# Variants of a minibinder against free methionine-R-sulfoxide reductase

The target is free methionine-R-sulfoxide reductase: MTTDYSELANTIRALTHGETDTVALMATVACEVHHSDDRFDWTGFYRVTAPEVLKIGPYQGGHGCLVIPFSKGVCGACATQKRVQLVGDVEAFPGHIACSSSTRSELVLPVVSGDGTLLGVFDIDSNQPDAFTERDAEALTAILNEVFAHAR

The starting binder is: GLEGMTAKELEKLFKKLFKKAMKLAKKNGDKSAIKKLKRKEIVFGVFMQKAAAGQWKKAGFKNKDAYLAFTIRILVKFLQKLLKKLKAQ

Computed backbone of the complex, before any changes:
């Protein structure tokens, strides 16, 4: 199933227009993205709350890990490298943290403010193997960059 | 075109197209379309709530009607595209 990212971006833009509060933006994006595609079984943010520490932020789905160090997991790799992590098989990812036993694939994107500050990561889990593509990563990166450009 | 329509005209059009799309999606057994339609109905409600709560000011719109015309037009375009797809099934 293919998400219409142009339509999703337009909806998120309309919902977030004029908003700068990071928590409100994260809650809105997680909600809209999570419900846009049946592949997305968990959708949420992890926030940088201390040097090399991610803590859970707004999310949709079941419970997730509360704290993820930059040294661990797909989220940690994303935060460390400030680059998209597109993982077709989480069981094959070195240092994977299994916050949910049903997760098969994962897409994690860096969340960077307009001034270049890493605010956190955007994490999407799927119970389907190889659920994500480069198209997903590119479209969601564009949405994140637009939404968080003026986030505080 | 949609660009010349008032907020009230767009609201009426949304409701008309929504009913038609939902009926056709159910007739086609298109569960994905039904889920998308239910989600867009929720989003429509959120836009109406934001407008009533005065949130159009923070969003930088001139008035409530300008906000509603902008946001509902997005939903109408979605419904027009979905209806075209559903009719082709």
């Amino acid at each position: 199933m293919t998400t219409d990212y142009s339509e999703l971006a337009n909806t998120i833009r309309a919902l977030t227009h004029g908003e700068t509060d990071t928590v409100a933006l994260m809650a809105t994006v997680a909600c809209e993205v999570h419900h846009s595609d049946d592949r997305f079984d968990w959708t949420g943010f992890y926030r940088v709350t201390a040097p090399e520490v991610l803590k859970i932020g707004p999310y949709q789905g079941g419970h997730g890990c509360l704290v993820i160090p930059f040294s661990k997991g797909v989220c940690g790799a994303c935060a460390t490298q400030k680059r998209v992590q597109l993982v077709g098989d989480v069981e094959a990812f070195p240092g994977h943290i299994a916050c949910s036993s049903s997760t098969r694939s994962e897409l994690v994107l860096p969340v960077v403010s307009g001034d270049g500050t890493l605010l956190g990561v955007f994490d999407i889990d799927s119970n389907q193997p190889d659920a994500f593509t480069e198209r997903d990563a590119e479209a969601l990166t564009a949405i994140l960059n637009e939404v968080f450009a003026h986030a505080r | 075109g949609l660009e010349g329509m008032t907020a009230k005209e767009l609201e009426k059009l949304f409701k008309k197209l929504f009913k038609k799309a939902m009926k056709l999606a159910k007739k086609n057994g298109d569960k994905s379309a039904i889920k998308k339609l239910k989600r867009k109905e929720i989003v429509f409600g959120v836009f109406m709530q934001k407008a009533a709560a005065g949130q159009w000011k923070k969003a930088g719109f001139k008035n409530k009607d300008a906000y509603l015309a902008f946001t509902i037009r997005i939903l109408v375009k979605f419904l027009q595209k979905l209806l075209k797809k559903l009719k082709a099934q």

None of these binders has been made or tested; all structures and binding effects are predictions.

1. Problem: What does F47L/K50F do to the starting binder? Solution: The modelled interface holds level, and the start remains the current lead. In the binder's second helix, Leu47 keeps phenylalanine's contacts with target Ala14 and Leu15, while Phe50 only grazes Leu15, where lysine rested. New packing on target Thr11 and Leu15 may offset a lost hydrogen bond to His17.

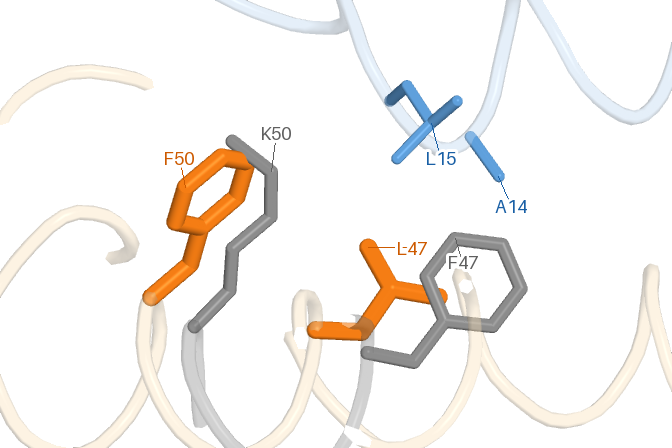
F47L/K50F beside target Ala14 and Leu15, with old side chains gray, new ones orange and target residues blue. Only one of the repeated predictions is pictured each time, with dashes for its possible hydrogen bonds; the text goes by what most predictions agree on, which may be fewer bonds.

2. Problem: How does K50G/I74M fare? Solution: The modelled interface deteriorates. In the current lead, Lys50 lies against target Leu15, and Ile74, in the fourth helix, against target Asn10. The variant cannot be placed reliably. Glycine may loosen its helix, but either swap could be responsible.

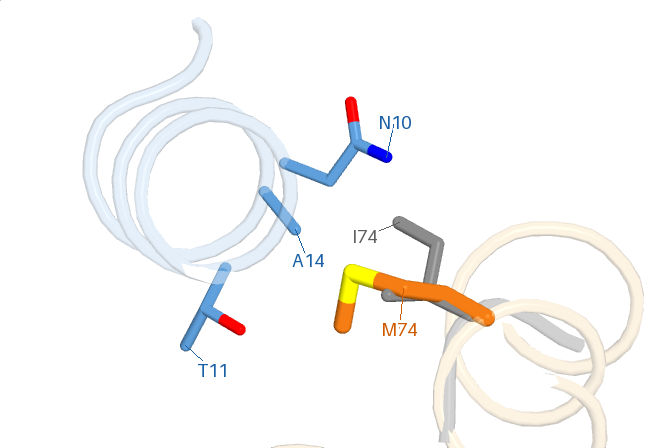
I74M near target Asn10, Thr11 and Ala14.

3. Problem: What follows from K40T/F47W? Solution: The modelled interface deteriorates sharply. Before the swaps, binder Lys40 brushes target Thr11 and binder Phe47 covers target Ala14 and Leu15; afterwards, no dependable binding geometry emerges. Tryptophan may be too bulky against this target helix, though its effect is not isolated.

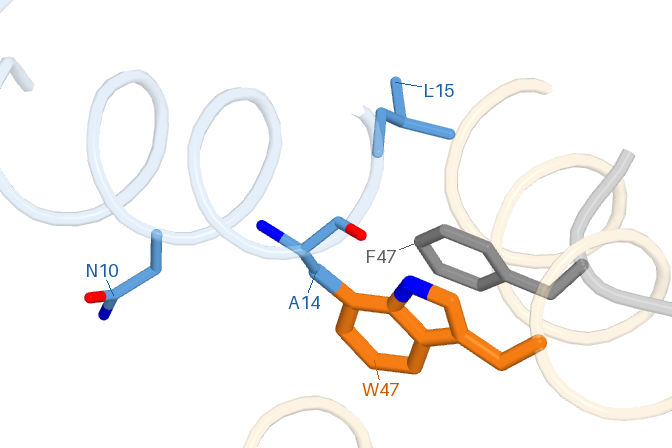
F47W near target Asn10, Ala14 and Leu15.

4. Problem: What happens with T71M/F78K in the fourth helix? Solution: There is a large deterioration in the modelled interface. The current lead's Thr71 and Phe78 only skim target Ala14 and Glu7, respectively, and the variant's placement is uncertain, so the contacts leave the loss unexplained.

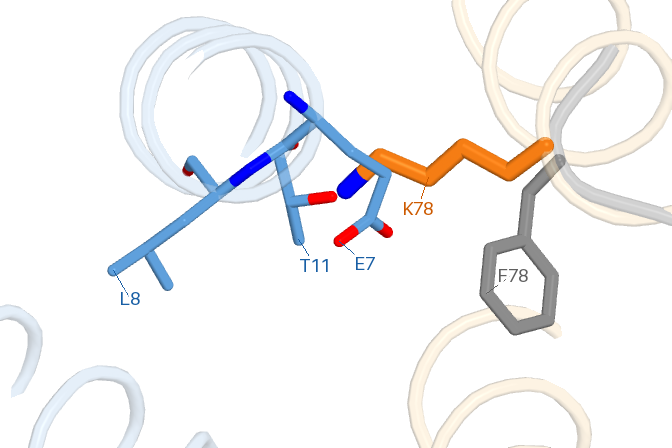
F78K laid onto the earlier design's pose, near target Glu7, Leu8 and Thr11.

5. Problem: How does K50R/F78V compare? Solution: The modelled interface improves, and this variant becomes the current lead. Where lysine simply leaned on target Leu15, Arg50 hydrogen-bonds to its backbone, a job well suited to arginine's long reach and multiple donors. Val78 sits against target Glu7 more fully than phenylalanine did. Binder Lys40 also gains bonds to target Thr11 and Glu32, although binder Ala59 releases target His17. Neither swap can claim the gain alone.

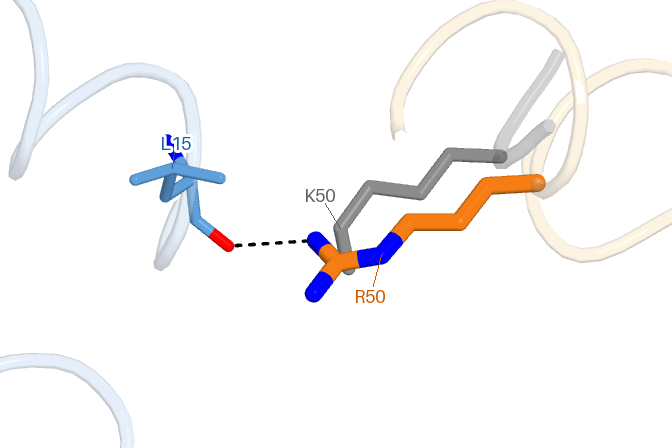
K50R beside target Leu15.

6. Problem: What is the effect of F47S/K85E? Solution: The modelled interface deteriorates. Small, polar Ser47 gives up the packing on target Ala14 and Leu15. Binder Lys85 had a salt bridge to target Asp4, and Glu85 puts a like charge there instead. Lost packing and repulsion probably both contribute.

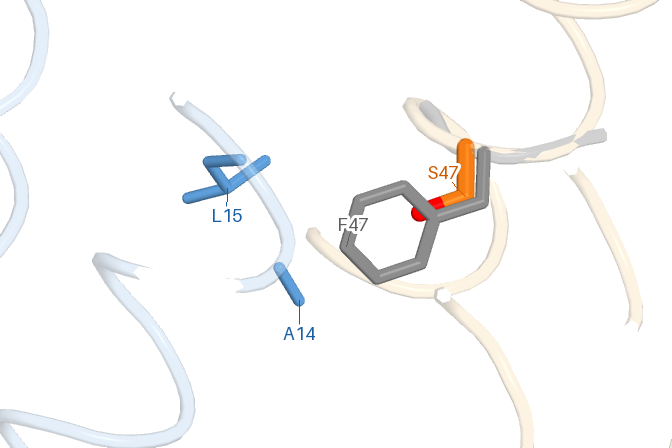
F47S beside target Ala14 and Leu15.

7. Problem: What about F47V/K85L at the same positions? Solution: The modelled interface is about as good as before, and the current lead stays. Val47 only grazes target Ala14, and Leu85 drops the bridge to target Asp4 but adds no repulsion. Binder Lys40 trades its bonds to target Thr11 and Glu32 for a salt bridge with Glu7, and binder Ile74 reaches target Arg13, which may compensate.

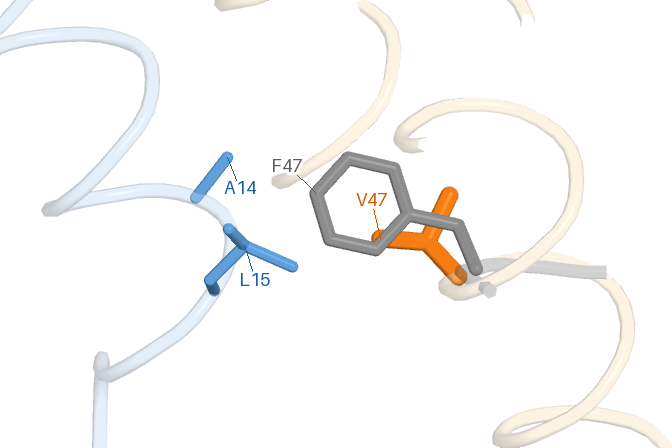
F47V beside target Ala14 and Leu15.

8. Problem: Where does F70Y/V78F take the design? Solution: The modelled interface improves, and both swaps join Arg50 in the current lead. In the fourth helix, Phe70 met only target His17, whereas Tyr70 spans Ala14 as well. Position 78 returns to phenylalanine and stays against target Glu7, and the backbone of binder Ala59 regains its hydrogen bond to target His17. Tyrosine's wider coverage is a plausible cause, though it is not tested alone.

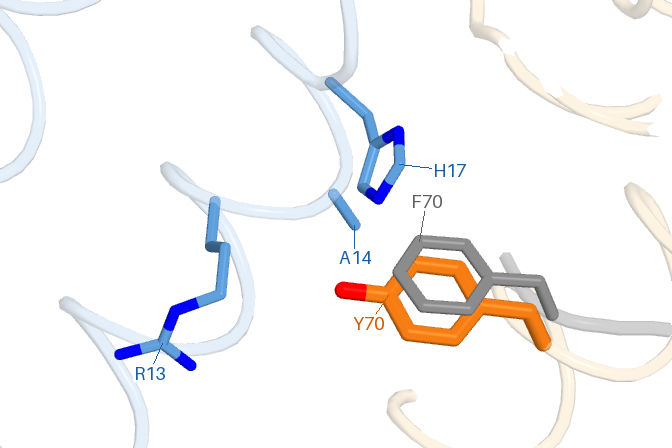
F70Y near target Arg13, Ala14 and His17.

9. Problem: What comes of R50N/A66D? Solution: The modelled interface deteriorates markedly. Asn50 loses arginine's hydrogen bond to the backbone of target Leu15, probably because it is too short. Binder position 66 makes no lasting target contact as either residue, though its new charge could still matter.

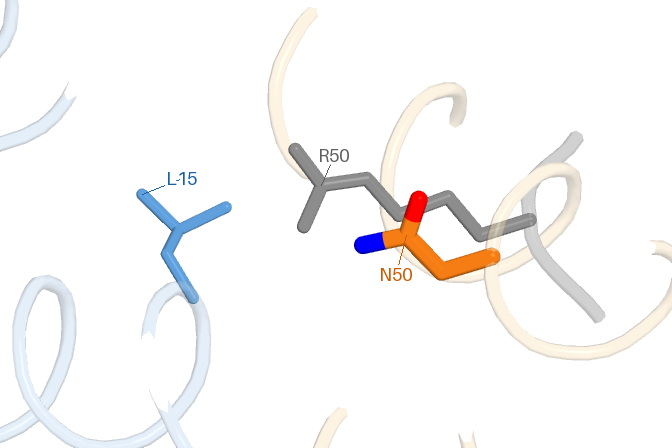
R50N beside target Leu15.

10. Problem: How does the design respond to R50I/K81N? Solution: Its modelled interface deteriorates steeply. The side chain of Ile50 cannot hydrogen-bond to target Leu15, and neutral Asn81 forfeits lysine's salt bridge to target Asp4. Binder Tyr70 also slips off target His17. The cost cannot be divided between the swaps.

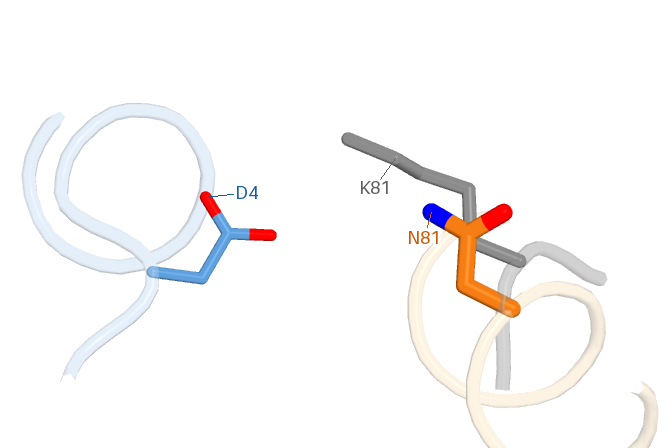
K81N beside target Asp4.

11. Problem: What does F61Q, in a binder loop, do? Solution: This single swap makes the modelled interface deteriorate severely. Phe61 rests against His17 in a target loop, while Gln61 finds no stable partner, and binder Tyr70 loses that histidine too. A new salt bridge from binder Lys58 to target Glu19 does not make up the difference, suggesting that aromatic packing around His17 matters more.

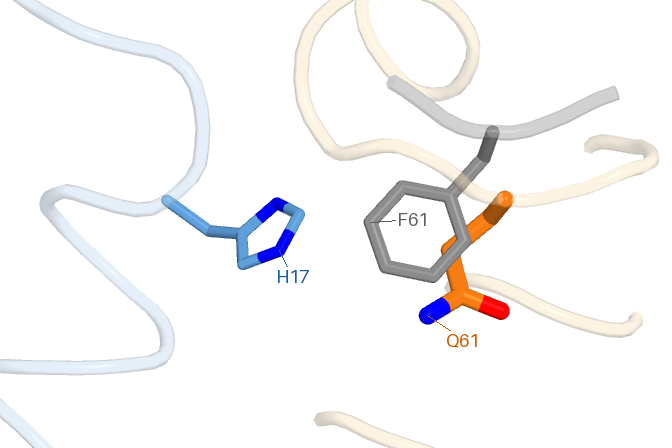
F61Q beside target His17.

12. Problem: How does F47Y fare on its own? Solution: The modelled interface deteriorates greatly. Tyr47 touches target Ala14 and Leu15 just as phenylalanine does, so the contacts offer no explanation. One possibility is that the added hydroxyl is costly to bury against these nonpolar side chains.

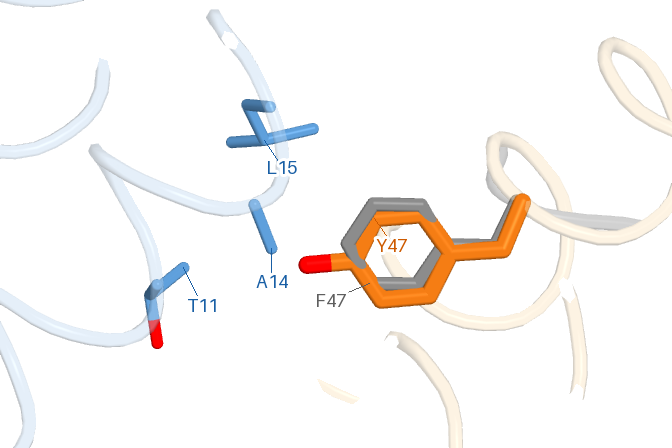
F47Y near target Thr11, Ala14 and Leu15.

13. Problem: What changes with R39Q in the second helix? Solution: The modelled interface deteriorates. Arg39 forms a salt bridge with target Glu32 and lies against His35. Gln39 still touches both and hydrogen-bonds to Glu32, which suggests that the positive charge supplies something a neutral hydrogen bond cannot.

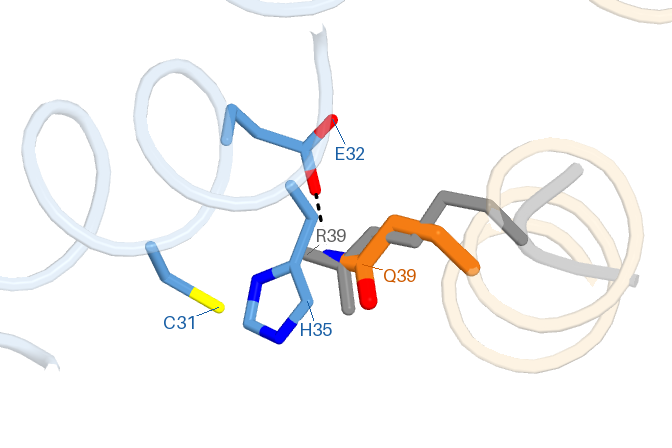
R39Q near target Cys31, Glu32 and His35.

14. Problem: What is the result of R50S alone? Solution: A large deterioration of the modelled interface follows. Ser50 loses the bond to the backbone of target Leu15, and fresh contacts elsewhere with Leu15 and His17 do not compensate. With no accompanying swap, this is the clearest evidence for the value of Arg50.

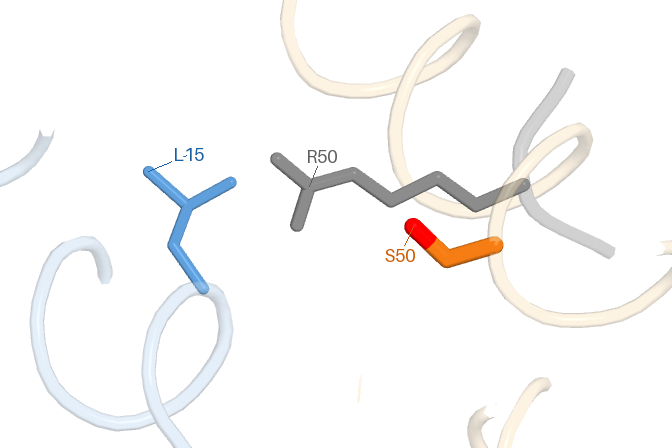
R50S beside target Leu15.

15. Problem: How does A59N/I74T compare? Solution: The modelled interface deteriorates. In the third helix, Ala59 bonds to target His17 through its own backbone; Asn59 instead bonds to the histidine's backbone and rests against that residue. Thr74 keeps isoleucine's contact with target Asn10 and adds Ala14. These contacts do not explain the decline, though a polar threonine may be harder to bury.

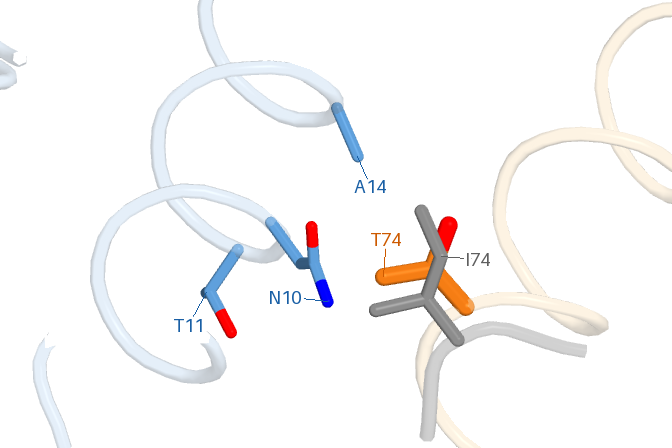
I74T near target Asn10, Thr11 and Ala14.

16. Problem: What does A52K do in the second helix? Solution: The modelled interface is essentially unchanged, and the swap is not kept. Neither alanine nor lysine here holds a contact with the target. A salt bridge appears between binder Lys58 and target Glu19, without evident benefit.

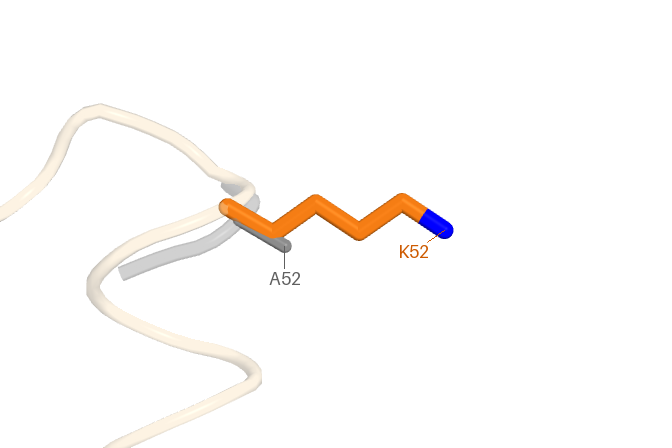
A52K, with no target residue close enough to be drawn.

17. Problem: What happens with I74V? Solution: The modelled interface improves, making this variant the current lead. Val74 sits against target Asn10 as isoleucine did, so the contacts do not reveal why. A slightly smaller side chain may fit the target helix more easily while staying nonpolar, unlike the similarly sized threonine.

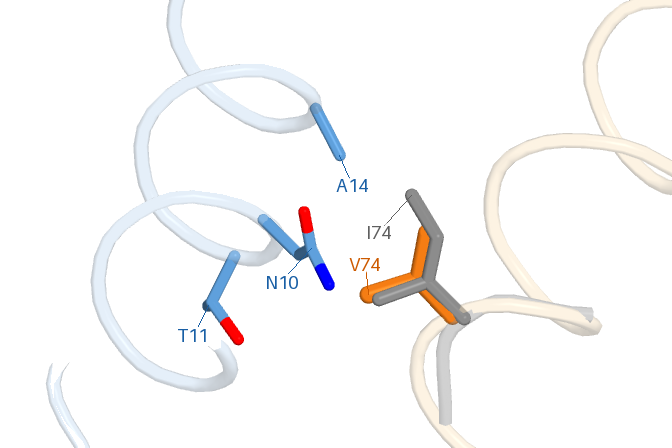
I74V near target Asn10, Thr11 and Ala14.

18. Problem: What is the effect of F47L/V76I? Solution: The modelled interface deteriorates sharply. Leu47 keeps target Leu15 but loses Ala14, while binder position 76 has no settled target contact before or after. Reduced coverage may be the cause, but leucine retained both contacts and was tolerated in the first variant, so the surrounding sequence or Ile76 may matter too.

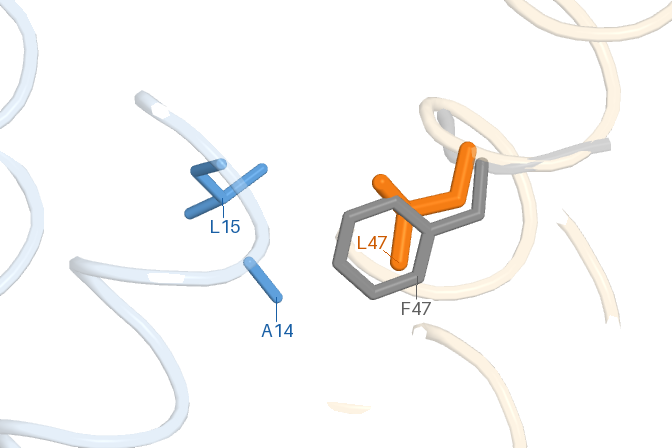
F47L beside target Ala14 and Leu15.

The best design overall is variant 17, which carries K50R/F70Y/I74V and has a confidently modelled interface that is greatly improved over the start: GLEGMTAKELEKLFKKLFKKAMKLAKKNGDKSAIKKLKRKEIVFGVFMQRAAAGQWKKAGFKNKDAYLAYTIRVLVKFLQKLLKKLKAQ

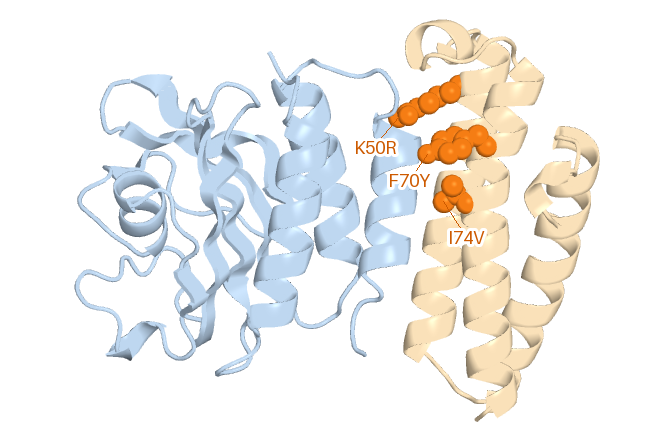
The whole final complex, with the target pale blue, the binder pale orange and the side chains that differ from the start as orange spheres.

The predictions favor a binder that covers target Ala14, Leu15 and His17 with aromatic side chains: Phe47 on the first two, Phe61 on the histidine, and Tyr70 across Ala14 and His17. Hydrogen bonds border this patch, from binder Arg50 to the backbone of target Leu15 and from the backbone of binder Ala59 to target His17. Along the target helix, Asn10 is best served by a small nonpolar valine at binder position 74, while Glu7 lies against binder Phe78. Positive binder side chains meet the target's acids, with Arg39 at Glu32, Lys40 at Glu7 and Lys81 at Asp4, although only Arg39 is tested alone.

Single swaps argue against tyrosine at binder position 47, serine at 50, and glutamine at 39 or 61. Paired swaps caution, less directly, against tryptophan or serine at 47, other replacements for Arg50, lysine at 78 and a negative charge near target Asp4. Smaller nonpolar residues at binder position 47 are sometimes tolerated, but no variant carrying one improves the modelled interface.